Engineer: The target is a transposon-like protein from Enhygromyxa salina, possibly a single domain: MADVAAHLVDEVFPEVPVRQWVCSLPWRLRYAMGYDRKLCADVLDAFIVSLRRSLRCRAKAKLGLRSVEDALFGALTFIQRADSSLRLNVHFHCLVLDGVYVRDDEGELRFHSLGAPTREEVTEVARWTHERLGRVLERHGCQRR

The starting minibinder is: NGQEVQVGDLIIEVFKLNASSFKTKKKRKLFKQFLKAAKKLVSASAKLQEDPDDKKAQRANAKYMKKFEALAKKLLQ

Predicted complex (target, then binder):
Amino acid sequence: MADVAAHLVDEVFPEVPVRQWVCSLPWRLRYAMGYDRKLCADVLDAFIVSLRRSLRCRAKAKLGLRSVEDALFGALTFIQRADSSLRLNVHFHCLVLDGVYVRDDEGELRFHSLGAPTREEVTEVARWTHERLGRVLERHGCQRR
Amino acid sequence: NGQEVQVGDLIIEVFKLNASSFKTKKKRKLFKQFLKAAKKLVSASAKLQEDPDDKKAQRANAKYMKKFEALAKKLLQ
Repeated sequence: MADVAAHLVDEVFPEVPVRQWVCSLPWRLRYAMGYDRKLCADVLDAFIVSLRRSLRCRAKAKLGLRSVEDALFGALTFIQRADSSLRLNVHFHCLVLDGVYVRDDEGELRFHSLGAPTREEVTEVARWTHERLGRVLERHGCQRR
Repeated sequence: NGQEVQVGDLIIEVFKLNASSFKTKKKRKLFKQFLKAAKKLVSASAKLQEDPDDKKAQRANAKYMKKFEALAKKLLQ
């Protein structure tokens, strides 16, 4: 009980690594993304699912978890519509905690840092996103080009 | 410490943010509030995984999602 109370006070404001991921789409899609909200949501989902998969798999491997479902992914996505008064330039920004939360033996969430992703891990997210994007574009009738 | 990768014509850039990334004391304070909101949000989400009908966790999730989004927008300005 005392350790939990002290832990909560100290961990309310820990220095938690945050990483920003920016996904820039093929330039031909920028106008469709700016005007078609359903397409935009589906493309964002393709990115977020791929990123979540990477972080959960890394956490499972590093922490010896039984299931990727045991690692809670903390992220916020933000769509930045660059408005230089002349150009529509849609980018996805994702602020991701550079780690995961996992319950300890007492049922409390504890943050575990995963460190920076390797180049291979970032490429894997990009590859998965690209693959899923292809399916999203096919469903929306945008794949001719 | 940043990275950029390209697959086809899709580009992903990744870089670390921390309190020192923000030059003003005001933004560093906002960053701390952002982290607090993130912890609360993840905790509420975990409780909803165990019991989707937990009304306290539903309210906490909705509250901290809005705070998390608002703080992120201020930090990225």

Where does it sit?

Analyst: Its second strand pairs with target Val18 to Ser24, beside the target helix bearing Val122 and Ala126. Its helices cover target Leu76, Phe78 and Leu95. All structures and binding effects here are predictions, not experimental findings.

Engineer: What about p.Asp9Gly with p.Ser20Pro? Both are in binder loops: Asp9 touches target Pro26 and salt-bridges Arg28, while Ser20 has no stable partner.

Analyst: Computed binding goes up, making this the template. The binder shifts, Gly9 gives up the salt bridge, and Pro20 meets target Val16 and Pro17. Proline may steady its loop, but neither swap is tested alone.

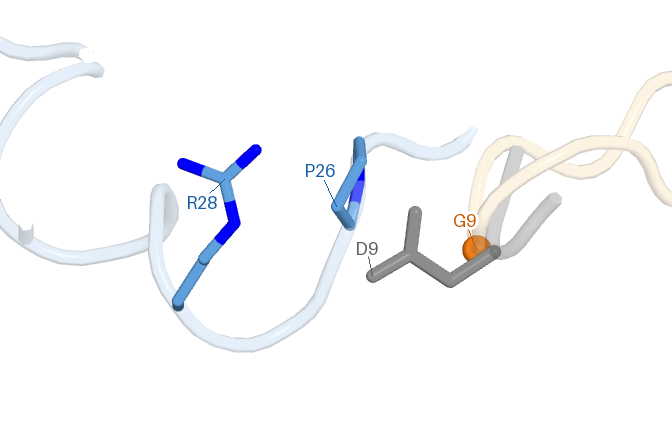
The p.Asp9Gly swap near target Pro26 and Arg28, with the old side chain gray, the new orange and target residues blue. Each close-up shows one of several predicted models, with close polar atoms joined by dashes; the discussion ignores those that don't recur across predictions.

Engineer: And p.Val14Thr, p.Phe31Tyr and p.Gln49Asp? Strand residue Val14 rests against target Arg19, Trp21 and Val122. In the first helix, Phe31 grazes target Phe13 and Pro14, and Gln49 touches Ile79.

Analyst: A large predicted loss. The binder moves, and Thr14 and Tyr31 hydrogen-bond to target backbone, but Asp49 loses contact. Added polarity may suit these largely nonpolar surroundings poorly.

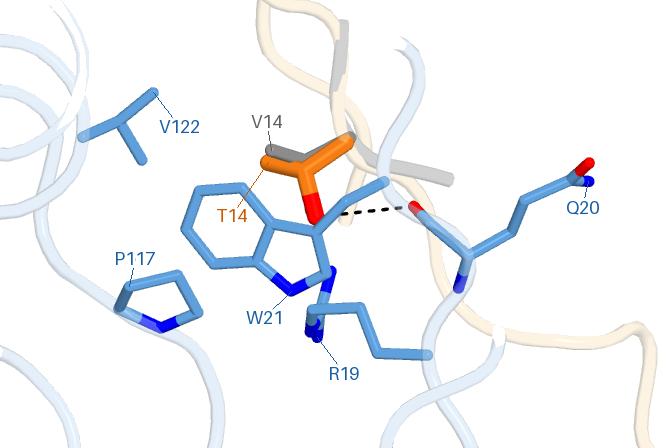
The p.Val14Thr swap beside target Arg19, Trp21 and Val122.

Engineer: How about p.Leu17Met, p.Pro20Met and p.Met65Pro? Leu17 pairs with target Val18's backbone, Pro20 touches Val16 and Pro17, and Met65 covers Phe78, Gln80 and His93.

Analyst: Predicted binding is sharply reduced. In a shifted pose, Met17 stays paired, but positions 20 and 65 lose their partners. Proline may also distort the binder's second helix.

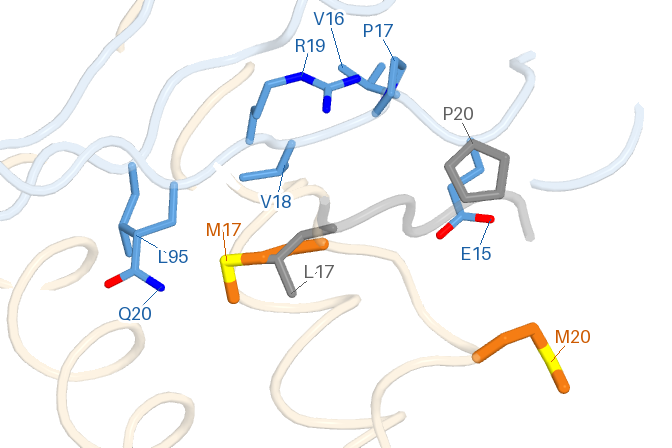
The p.Leu17Met and p.Pro20Met swaps along target Glu15 to Gln20.

Engineer: What does p.Gln49Met do alone, replacing the glutamine against target Ile79?

Analyst: It is predicted to strengthen binding and joins the template. Met49 settles against target Cys40 and Ala41, while binder Pro52 gains contacts with target Tyr35 and Arg81. A flexible, nonpolar side chain probably suits those small hydrophobic residues.

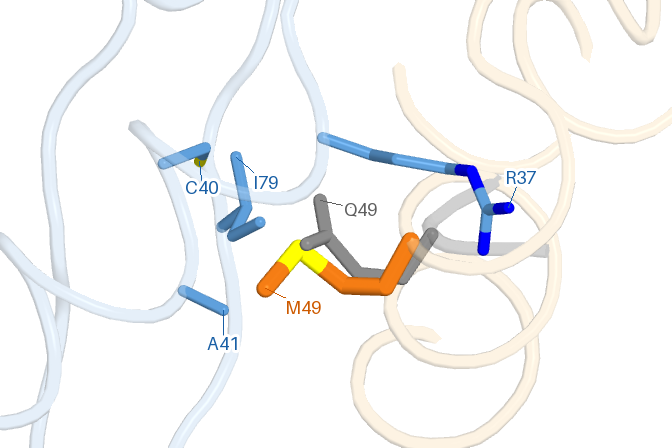
The p.Gln49Met swap among target Cys40, Ala41 and Ile79.

Engineer: Consider p.Val14Gln, p.Gln58Tyr and p.Met65His. Val14 lies by target Trp21 and Val122, Gln58 in the second helix touches Arg81, and Met65 covers Phe78.

Analyst: Computed binding goes down steeply. Each new residue forms hydrogen bonds, including Gln14 to target Arg19, but the binder's first strand loses its bonds to target Pro117 and Arg119. The new bonds may not repay the cost of burying polar groups.

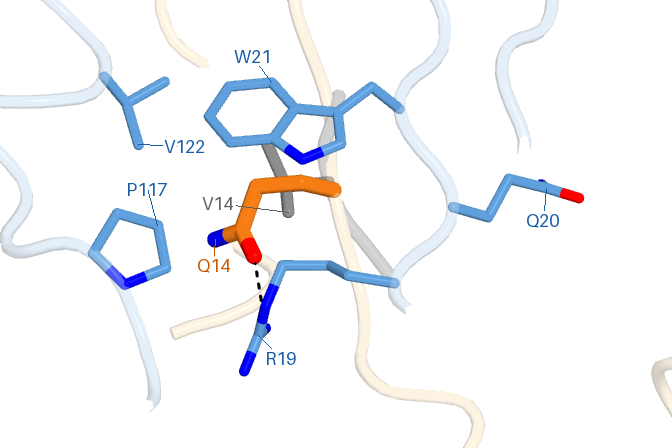
The p.Val14Gln swap near target Arg19, Trp21, Pro117 and Val122.

Engineer: What of p.Ile11Tyr, p.Val42Ile and p.Met49Trp? Ile11 pairs with target Ser24's backbone, helical Val42 touches Leu76 and Phe78, and Met49 meets Cys40 and Ala41.

Analyst: This mutant is predicted to weaken binding greatly. Tyr11 and Ile42 keep those partners, while Trp49 contacts target Arg37, Cys40 and Ile79. Binder Ser45 and Leu48 lose contacts, so extra bulk may displace their helix.

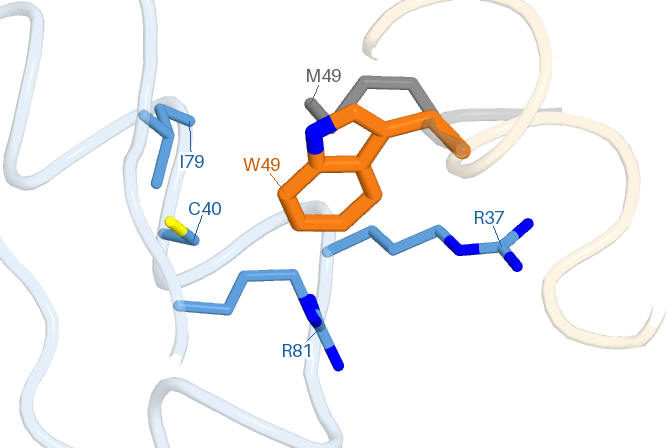
The p.Met49Trp swap near target Arg37, Cys40 and Ile79, with the old binder overlaid on the new pose.

Engineer: And p.Gly8Ala, p.Glu13Gln and p.Glu50Asp? Loop residue Gly8 brushes target Pro26 and His130, Glu13 pairs with Val22, and Glu50 skims Arg37.

Analyst: Predicted binding is essentially unchanged, so the template stays. Ala8 meets target His130 and Asp50's backbone bonds to Arg37, perhaps offset by contacts lost elsewhere. Gln13 keeps the backbone pairing.

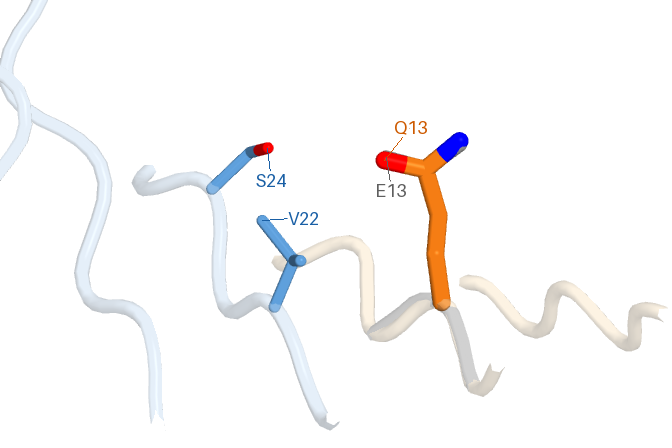
The p.Glu13Gln swap beside target Val22 and Ser24.

Engineer: Strand residue Lys16 lies against target Arg19. Does p.Lys16Gln matter?

Analyst: Computed binding holds level, and the swap is not kept. Gln16 makes the same contact, which apparently needs no particular charge.

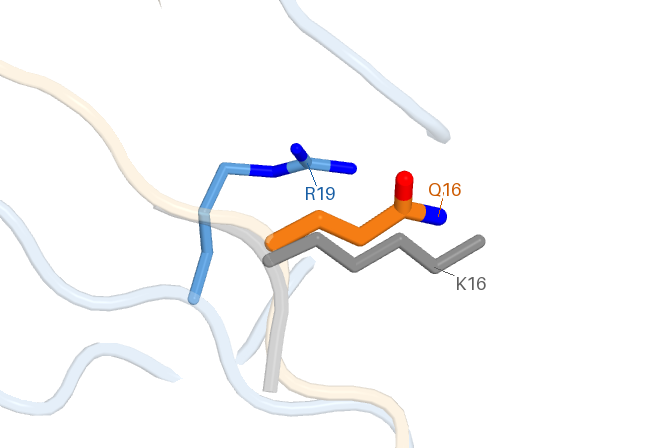
The p.Lys16Gln swap next to target Arg19.

Engineer: What about p.Asn18His with p.Pro52Ile? Asn18 hardly reaches target Val18. Pro52, between the binder's helices, touches target Tyr35 and Arg37 and bonds through its backbone to Arg81.

Analyst: The predicted loss is large, and the binder cannot be placed reliably. Proline may shape that turn, but there are no dependable contacts to explain the result.

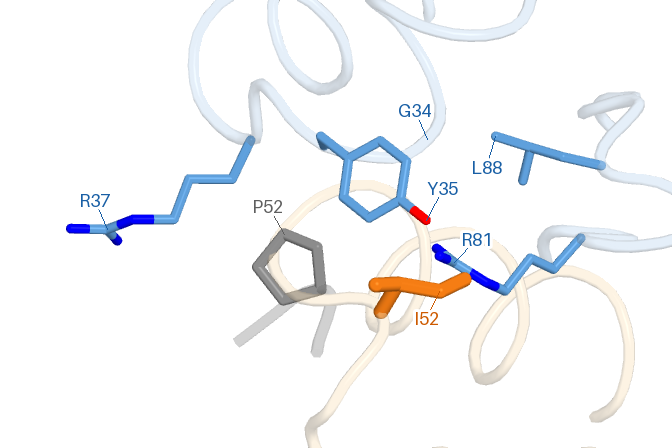
The p.Pro52Ile swap near target Tyr35, Arg37 and Arg81, overlaid on the template's pose.

Engineer: Phe68, in the second helix, sits against target Gln20, Phe78 and Leu95. How does p.Phe68Tyr fare?

Analyst: There is no clear change in predicted binding, so Phe68 stays. Tyrosine preserves the ring's contacts and hydrogen-bonds to target Gln20, apparently without net benefit.

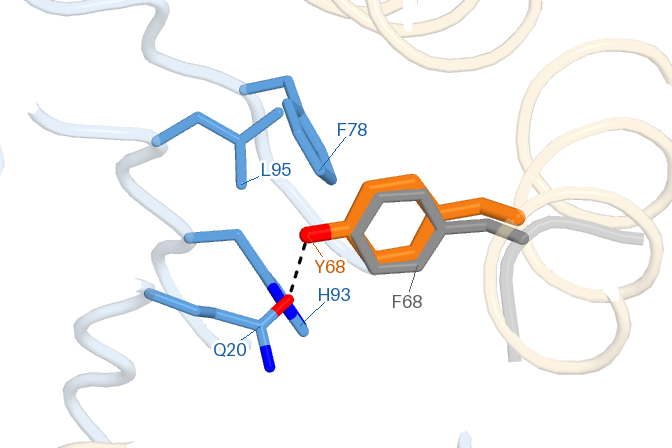
The p.Phe68Tyr swap among target Gln20, Phe78 and Leu95.

Engineer: And p.Phe68Val, at that same patch?

Analyst: Computed binding goes far down. Val68 only grazes target Leu76, and the binder shifts. Since tyrosine is tolerated, this patch probably needs a ring's size and reach.

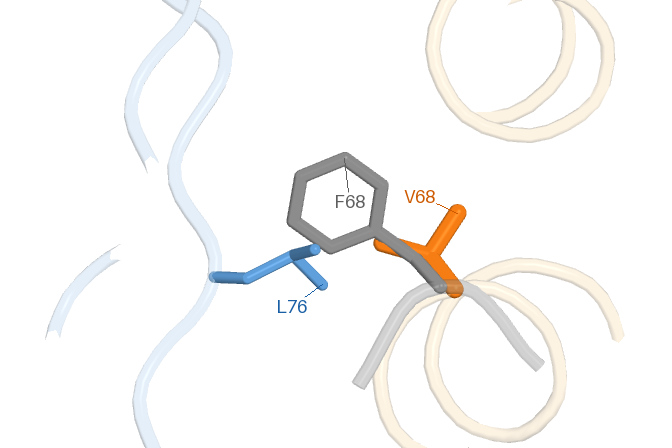
The p.Phe68Val swap near target Leu76, with the old binder overlaid on the new pose.

Engineer: Take p.Ile11Tyr, p.Arg28Phe and p.Gln58Tyr. Ile11 pairs with target Ser24, Arg28 in the first helix brushes Pro14, and Gln58 touches Arg81.

Analyst: Predicted binding is much reduced. Both tyrosines retain their partners and Phe28 rests on target Pro14, yet binder Leu17 loses its pairing with target Val18. The local contacts don't reveal which swap is responsible.

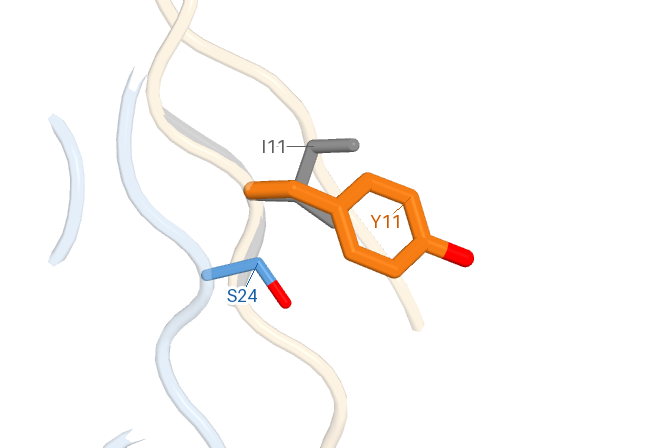
The p.Ile11Tyr swap beside target Ser24.

Engineer: How about p.Leu17Thr, p.Lys39Val and p.Asp53Ile? Leu17 pairs with and leans on target Val18, helical Lys39 touches Val9, and loop residue Asp53 touches Tyr35.

Analyst: They bring a large predicted loss, with no trustworthy binding position. Valine favors helices less than lysine does, and threonine offers less nonpolar surface than leucine, but either cause is conjecture.

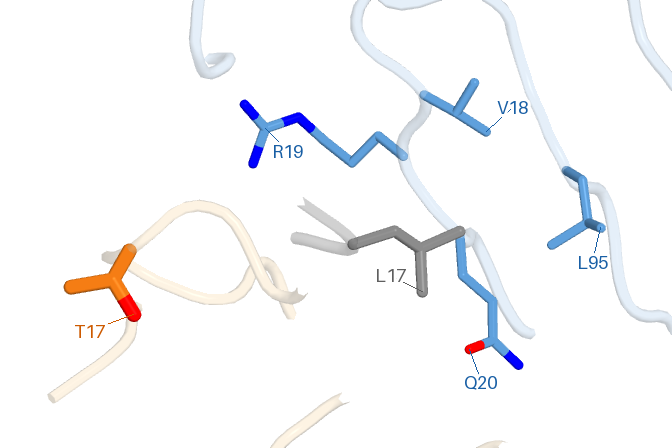
The p.Leu17Thr swap near target Val18, Gln20 and Leu95, overlaid on the template's pose.

Engineer: And p.Gly8Asp, p.Phe15Gln and p.Phe22Lys? Gly8 skims target Pro26 and His130, Phe15 pairs with Gln20 and touches Val22, and loop residue Phe22 has no regular partner.

Analyst: A predicted gain, and all three enter the template. Asp8 hydrogen-bonds to target His130, Gln15 keeps only the backbone pairing, and Lys22 stays free. Binder Asn18 and Pro20 also gain contacts. The new bond or less exposed hydrophobic surface could help, though the swaps share the credit.

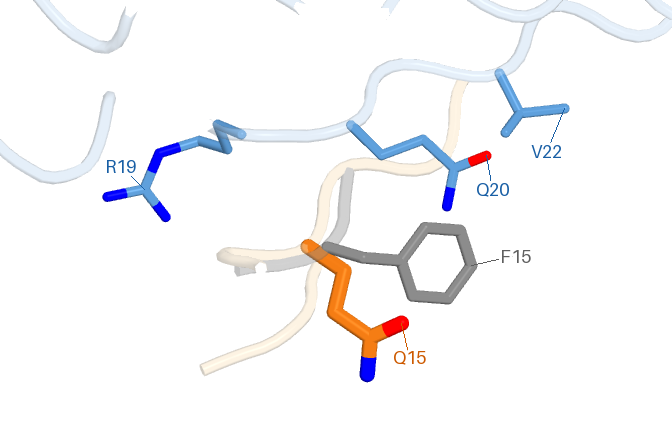
The p.Phe15Gln swap beside target Gln20 and Val22.

Engineer: On this template, what of p.Glu13Gln with p.Lys16Gln? Glu13 pairs with target Val22, and Lys16 sits near the like charge of Arg19.

Analyst: Predicted binding is about the same, and neither is kept. Both contacts persist, suggesting that these charges matter little.

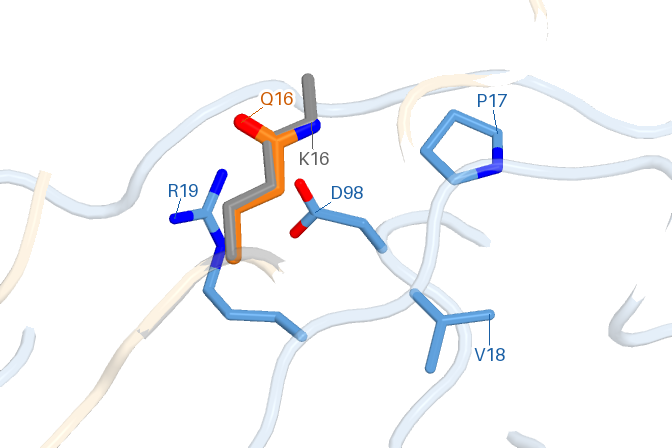
The p.Lys16Gln swap near target Arg19 and Asp98.

Engineer: What about p.Glu13Asp, p.Arg28Lys and p.Lys39Glu? Glu13 pairs with target Val22, Arg28 just reaches Glu15, and Lys39 touches Val9.

Analyst: Computed binding goes down heavily, leaving no credible placement. Aspartate suits strands less than glutamate or glutamine, and position 39 reverses charge, but the cause is unresolved.

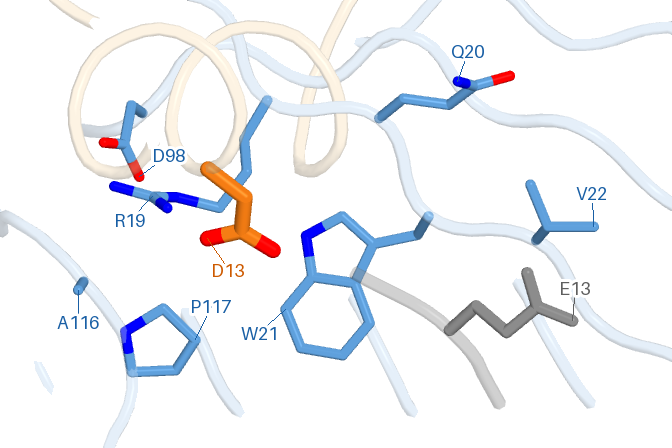
The p.Glu13Asp swap near target Gln20 to Val22, overlaid on the template's pose.

Engineer: Which design comes out best?

Analyst: The one carrying p.Gly8Asp, p.Asp9Gly, p.Phe15Gln, p.Ser20Pro, p.Phe22Lys and p.Gln49Met. It shows a large predicted gain over the start, with a confidently modelled interface: NGQEVQVDGLIIEVQKLNAPSKKTKKKRKLFKQFLKAAKKLVSASAKLMEDPDDKKAQRANAKYMKKFEALAKKLLQ

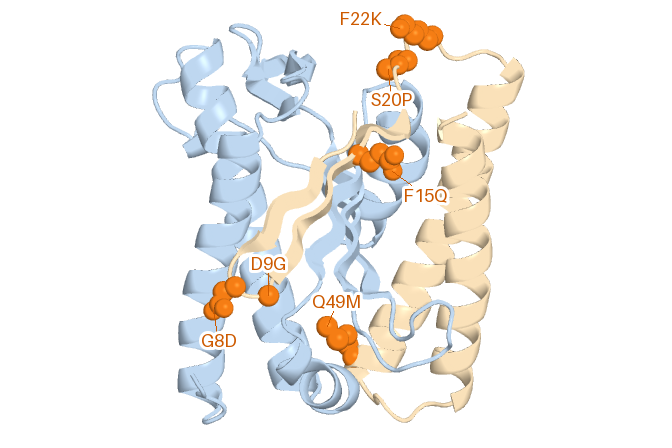
The final complex, with the target pale blue, the binder pale orange and changed side chains as orange spheres.

Engineer: So what does this target want?

Analyst: The predictions favor a strand whose positions 11, 13, 15 and 17 pair with target Ser24, Val22, Gln20 and Val18. Nonpolar binder residues Val5, Val7, Leu10, Ile12 and Val14 cover target Trp21 and the neighboring helix, while glutamine is tolerated at 13, 15 and 16.

On the binder's helices, single swaps give the clearest evidence: an aromatic ring at 68 against target Phe78 and Leu95, and methionine at 49 against Cys40 and Ala41. Binder Val42 and Met65 also cover target Phe78. Asp8 beside target His130 and Pro20 beside Val16 look favorable, though only as parts of combinations.

The predictions argue against shrinking position 68 to valine. More tentatively, since these swaps come in groups, they disfavor polar residues at 14, tyrosine at 11 or 58, aspartate at 13 or 49, tryptophan at 49, and replacing Leu17, Lys39, Pro52 or Met65.